Student: What is the target, and where does the binder sit?

Tutor: It is a DUF5640 domain-containing protein from Alphaproteobacteria. The site spans several strands and their loops, with aromatic, aliphatic and polar side chains, plus the helical N-terminal region.

Student: The target sequence is: MRSWLAVSGAVLTLFALSGGGAMAEPVSSIGEVAGSWQSKSGVLTLEIRQDGTFSVTYPSATRNGVAKLIDGALVLPFSNNQGELKLGWNSGALEGSYIIDIVTGPLRIERVANKD

The starting design, a minibinder with two helices, is: SAEELEAEAERLFKEQVRIYAQYRAFLNQPPPADPESPEGRAAMAREKLLLSKLAKVKLQMDASQVRREIAKLRAKAQ

Computed backbone of the complex, before any changes:
């Protein structure tokens, strides 16, 4: 039935060198990252709640899950297993990468300021 | 420059977002009942086009990230 999906594995491996900038500072607790976050353009938004649940809004879908701390990294695996965000502190922002379905890339998000 | 590299990264991110939204809209349509029909072949061609656009943007994003990493190494060498 689902012949559309025959070519879904065309994701190219990143040449990304993990030496990206200053060493990320560890995320110490979910509470310190709770709140509202967005990319510079605002097209990706993230809500992290005090209970550790999160919601990521990307224009084509919202993804949900429960945040984890793994070796000081904030890992946000989607409950539908269609990706994750992996982030750490960098100059007051959360920086790292996203995997959303078949798309991946680097990500930098900042806490929503002056609105709260 | 660092400013130009940041602007490039943001542009590529937004472009990927735009193309991915088109791909999701395509997937939300019912698939043709017969993949060998003209409609079925057109749908396969559309999917291949969108996936090709996503692959192209990803290559541009990877190249842009490499340039950003090189710039960081050069700054540290000073």
């Amino acid at each position: 039935m689902r012949s559309w999906l025959a070519v879904s594995g065309a994701v190219l491996t990143l040449f990304a060198l993990s030496g990206g900038g200053a060493m990320a500072e560890p995320v110490s607790s979910i509470g310190e990252v709770a709140g509202s976050w967005q990319s510079k353009s605002g097209v990706l938004t993230l809500e992290i709640r005090q209970d550790g649940t999160f919601s990521v809004t990307y224009p084509s879908a919202t993804r949900n899950g429960v945040a984890k701390l793994i070796d000081g990294a904030l890992v946000l695996p989607f409950s539908n297993n269609q990706g994750e965000l992996k982030l750490g502190w960098n100059s007051g922002a959360l920086e790292g990468s996203y995997i959303i379905d078949i798309v991946t890339g680097p990500l930098r998000i900042e806490r929503v300021a002056n609105k709260d | 420059s660092a400013e130009e590299l940041e602007a490039e990264a943001e542009r590529l991110f937004k472009e990927q977002v735009r193309i991915y939204a088109q791909y999701r809209a395509f997937l939300n349509q019912p698939p043709p009942a017969d993949p060998e029909s003209p409609e079925g072949r057109a749908a396969m061609a559309r999917e291949k086009l969108l996936l090709s656009k996503l692959a192209k943007v990803k290559l541009q994003m990877d190249a842009s990230q490499v340039r950003r990493e090189i710039a960081k190494l050069r700054a540290k060498a000073q």

Tutor: All the structures and binding changes here are computed predictions, not observations. Mutations are always in the binder, and each round is compared with the template, the best design so far.

Student: What does Y20N+P31L do?

Tutor: It is predicted to be severely damaging, leaving no reliable pose. Y20, on helix 1, lies against target Y58, S60 and V103 and hydrogen-bonds to D101, while loop residue P31 touches target W4. Asparagine may be too short to replace the ring, though either mutation could be responsible.

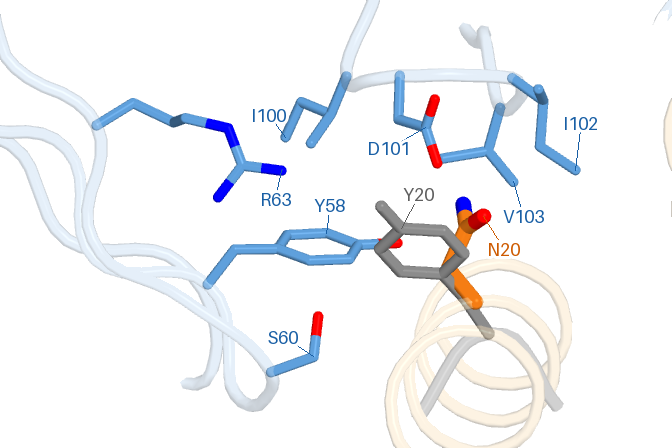
Y20N overlaid on the template near target Y58, D101 and V103, with the old side chain gray, the new one orange and target residues blue. The close-ups each come from a single predicted structure, whose polar contacts are dashed; only those that persist from model to model count as bonds in the text.

Student: And Y20F+E47N?

Tutor: Binding is predicted to be greatly impaired, again without a dependable pose. Phenylalanine keeps the ring but lacks the hydroxyl for bonding to target D101. E47, on helix 2, has no lasting contact, so suspicion falls on position 20.

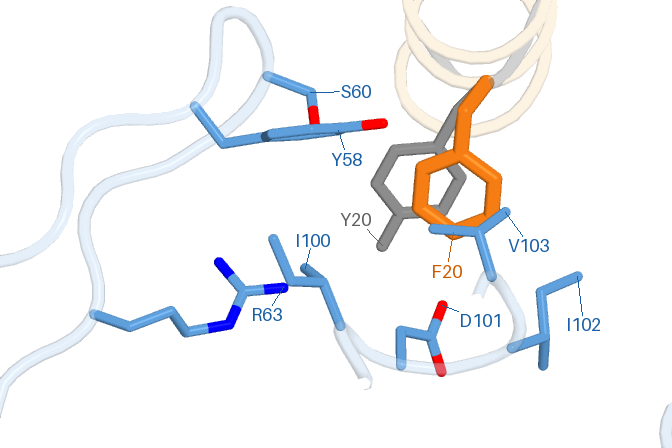
Y20F overlaid on the template near target Y58, D101 and V103.

Student: How about R24Q+A55G?

Tutor: The pair is predicted to be tolerated. On helix 1, R24 touches target S60 and forms a salt bridge with D101; glutamine hydrogen-bonds to D101 instead, suggesting the charge is dispensable. Position 55, on helix 2, stays off the interface. The template stands.

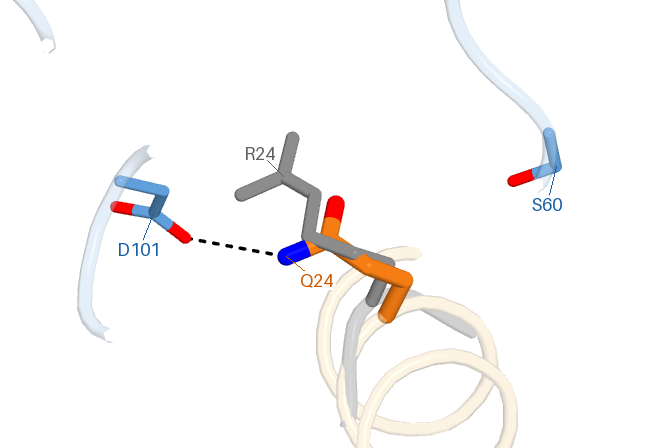
R24Q beside target S60 and D101.

Student: What about Q16F+Y20V?

Tutor: This is predicted to be highly damaging, and the binder cannot be placed with confidence. Q16, on helix 1, hydrogen-bonds to target Y98 and the backbone of T104. Phenylalanine cannot make those bonds, nor can valine replace the one from Y20 to target D101.

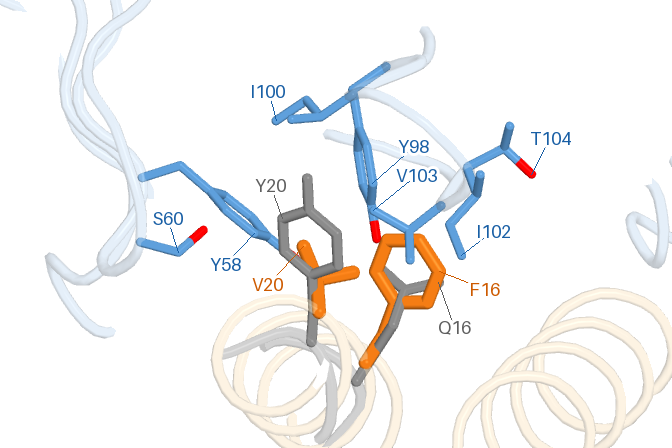
Q16F+Y20V overlaid on the template near target Y98, D101's neighbor I102, and T104.

Student: What happens with Q16I+D62F?

Tutor: It is predicted to impair binding sharply, with no trustworthy pose. D62, on helix 2, makes no regular contact, so the likelier cause is that isoleucine lacks the hydrogen-bonding amide of Q16.

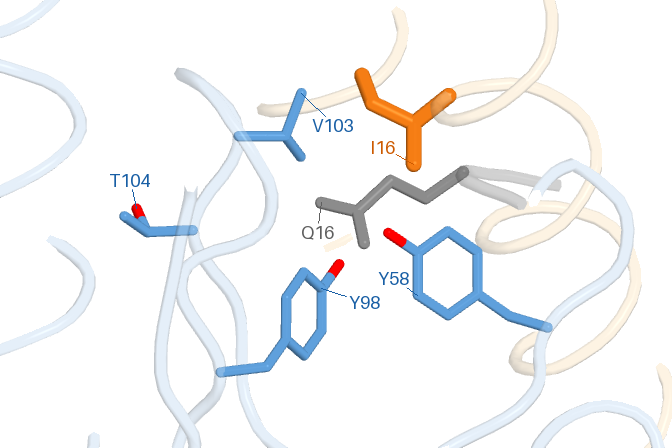
Q16I near target Y98, V103 and T104.

Student: And R24L+E47N?

Tutor: This is predicted to improve binding, and it becomes the template. Leucine gives up the salt bridge and only grazes target D101, while N47 stays clear of the target. Binder Y20 gains contact with target P59, and the binder's loop adds contacts with target R2 and W4. These may compensate, but neither mutation can be credited alone.

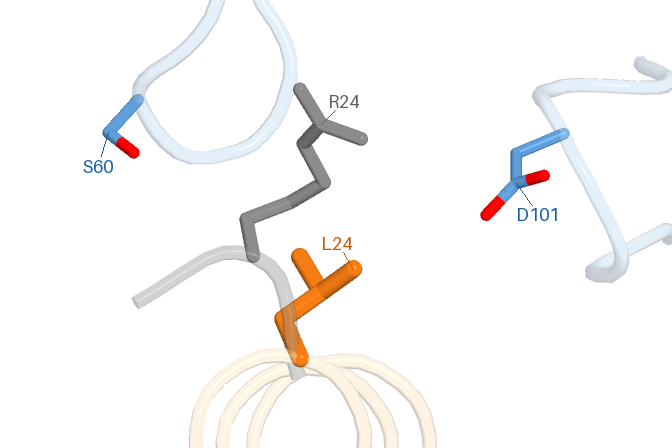
R24L beside target S60 and D101.

Student: How does Y20L+R68Q fare?

Tutor: It is predicted to be very damaging, and no clear pose emerges. Leucine cannot hydrogen-bond to target D101 as Y20 does. R68, on helix 2, only brushes target E95, though losing its charge could also matter.

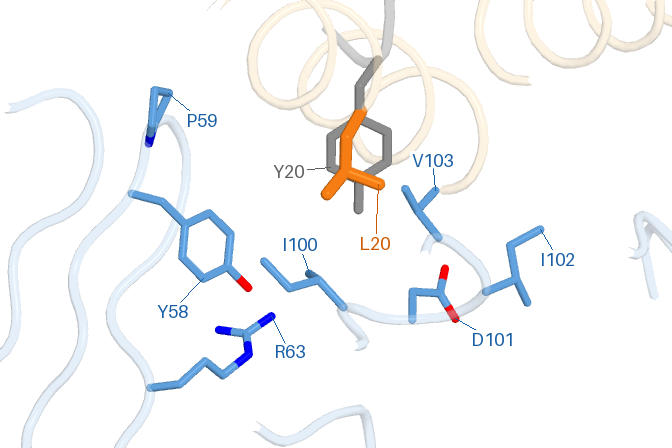
Y20L near target P59, D101 and V103.

Student: What about Y20S+P30N?

Tutor: Binding is predicted to be badly impaired, with the pose unresolved. Serine has a hydroxyl but probably cannot span the space from target Y58 to D101 as tyrosine does. Loop residue P30 has only a faint contact with target W4 to lose.

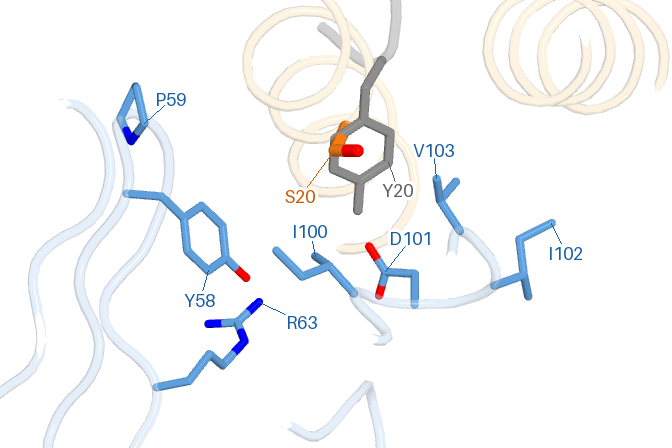
Y20S near target Y58, D101 and V103.

Student: What comes of F13M+Q29E?

Tutor: The pair is predicted to be advantageous and is carried forward. On helix 1, methionine keeps the phenylalanine's contacts with target V43, Y58 and Y98 and adds L44 as the pose shifts. A flexible hydrophobic chain may fit this patch better. In the loop, E29 loses the backbone hydrogen bond that Q29 makes to target W4, and the two effects cannot be separated.

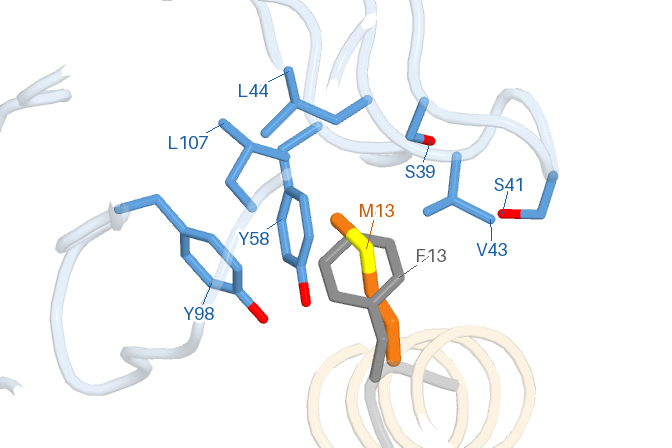
F13M among target V43, L44, Y58 and Y98.

Student: And V17L+P31E?

Tutor: This is predicted to improve binding greatly, giving a new template. On helix 1, V17 touches target V43, Y58 and P59, whereas leucine keeps only P59. E31 skims target R2, where P31 has no lasting contact by now. The pose shifts again: binder M13 rests on target Y98 and L107, and E10, also on helix 1, gains a hydrogen bond to target S39. That repositioning may matter more than either side chain's own contacts.

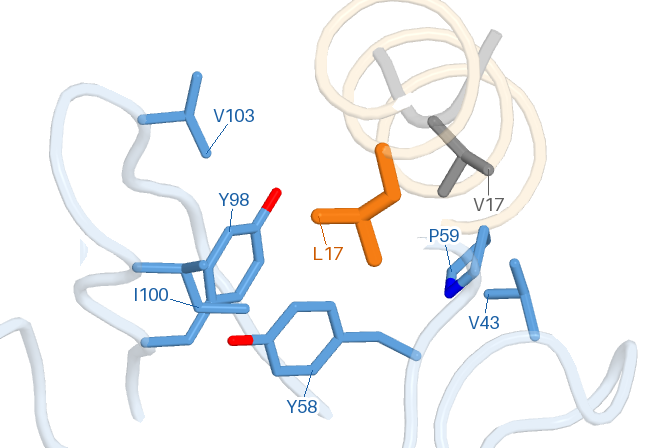
V17L near target V43, Y58 and P59.

Student: What does M13K+K14Q do?

Tutor: It is predicted to be severely damaging, with no credible pose. Lysine would bring a charge to the hydrophobic surface of target Y98 and L107, a plausible cause. Its neighbor K14 also has a contact at stake, with target V43.

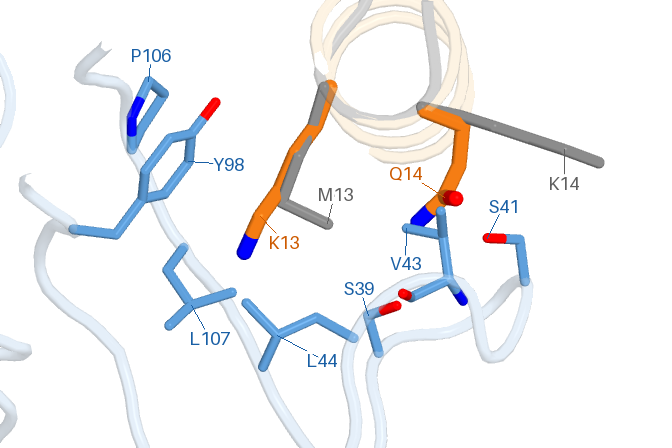
M13K+K14Q overlaid on the template near target V43, Y98 and L107.

Student: How about M13F+L17F?

Tutor: Binding is predicted to be impaired. Both rings touch more of the target: F13 adds S39, V43 and L44, and F17 adds V43, Y58, Y98 and I100. Yet binder E10 loses target S39, and Y20 loses target I100. The added bulk may displace these neighbors.

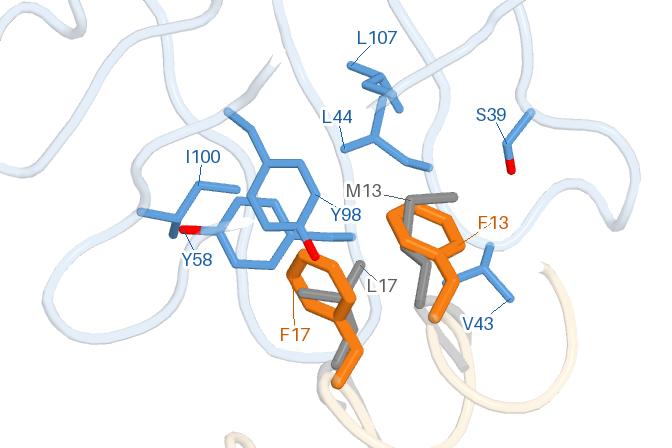
M13F+L17F among target V43, Y58, Y98 and L107.

Student: And Y20L+L24K?

Tutor: This is predicted to be tolerated, and the template is unchanged. L20 still touches target D101 and V103 but loses I100, I102 and the hydrogen bond. K24 forms a salt bridge with target D101, where L24 merely brushes S60.

Student: Why does Y20L behave differently here?

Tutor: Lysine may take over as the partner for target D101. But the template has changed too, and R24 does not rescue the earlier replacements of Y20, so that remains an inference.

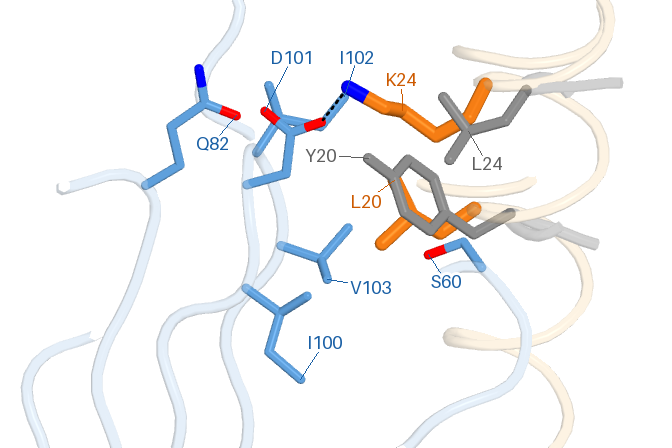
Y20L+L24K beside target D101, I102 and V103.

Student: What about Y23R+L54Q?

Tutor: The pair is predicted to be damaging. Y23, on helix 1, covers target I102, and L54, on helix 2, covers target V103. Arginine leaves I102, glutamine keeps only glancing contacts, and binder K58 loses its hydrogen bond to target T104. These nonpolar target residues probably prefer hydrophobic partners.

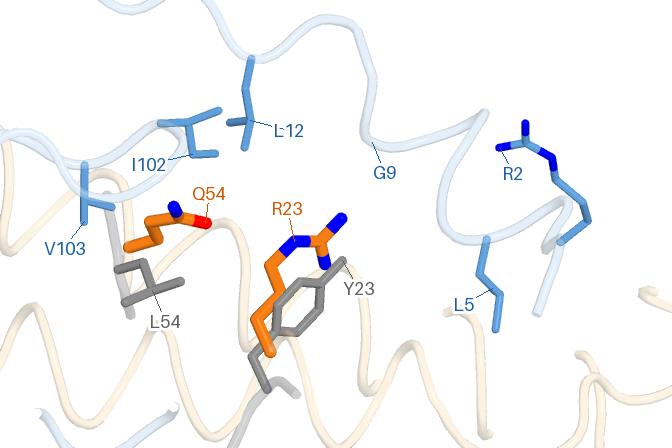
Y23R+L54Q near target L5, I102 and V103.

Student: How does E10D+L17V fare?

Tutor: It is predicted to impair binding strongly. Aspartate keeps the hydrogen bonds to target S41 but loses S39, perhaps because it is shorter. Valine touches target Y58 as well as P59, while binder M13 loses target L107 and Y20 loses target I100. Either mutation could be undoing the earlier repositioning.

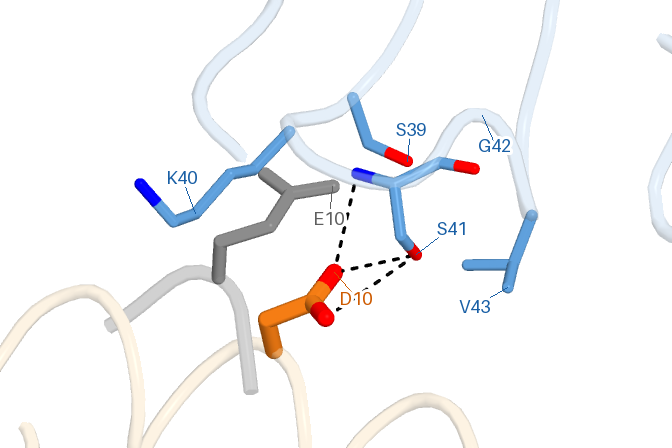
E10D beside target S39, K40 and S41.

Student: And A21L+N47W?

Tutor: Both together are predicted to be tolerated, and neither is kept. On helix 1, A21 touches target P59 and S60, and leucine retains just S60. W47 grazes target V7 and S8, where N47 makes no regular contact. The extra bulk seems to add little.

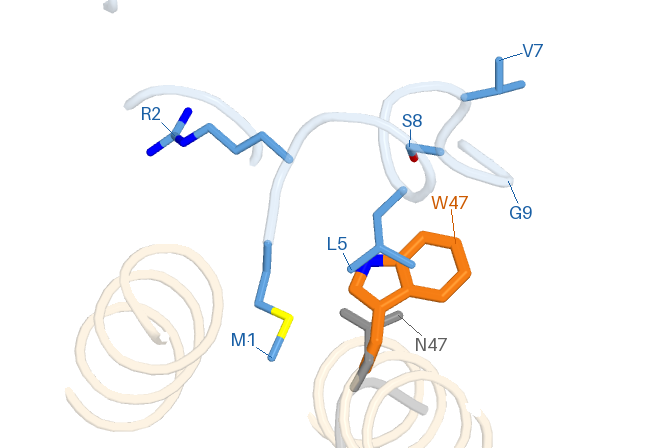
N47W near target V7 and S8.

Student: What happens with Q16H+K58V?

Tutor: It is predicted to be highly damaging. Histidine keeps the hydrogen bond to target Y98 but loses the one to the T104 backbone. On helix 2, valine trades the lysine's bond to target T104 for contact with L14 and V103. Binder Y20 and Y23 also lose target I102, so releasing T104 may loosen this whole edge.

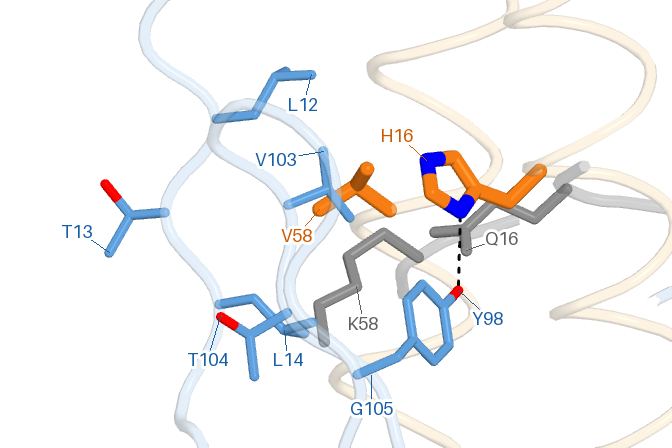
Q16H+K58V near target Y98, V103 and T104.

Student: Which design is best overall?

Tutor: The one carrying F13M+V17L+R24L+Q29E+P31E+E47N, which has a confidently modelled interface and is predicted to bind far better than the start. Its sequence is: SAEELEAEAERLMKEQLRIYAQYLAFLNEPEPADPESPEGRAAMARNKLLLSKLAKVKLQMDASQVRREIAKLRAKAQ

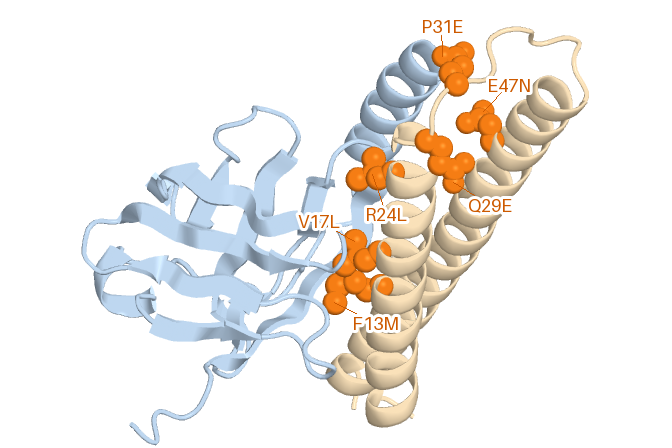
The final complex, with the target pale blue, the binder pale orange and side chains that differ from the start as orange spheres.

Student: So what does this target want from a binder?

Tutor: The predictions favor an interface carried by helix 1, though paired mutations leave individual roles uncertain. Position 10 suits a glutamate reaching target S39 and S41, and position 16 a glutamine bonding to target Y98 and T104. Flexible hydrophobic side chains do best at 13 and 17: methionine on target Y98 and L107, and leucine on target P59. Tyrosine is the safest choice at 20, against target I100 through V103; leucine is tolerated there only alongside K24 in the later template.

Binder Y23 and L54 cover target I102 and V103, K58 bonds to target T104, and R68 and K72 form salt bridges with target E95. Positions 24 and 47 are more permissive. The predictions argue against a charge at 13, rings at both 13 and 17, short side chains at 10 or 20, polar replacements at 23 and 54 together, and giving up the hydrogen bonds to target T104.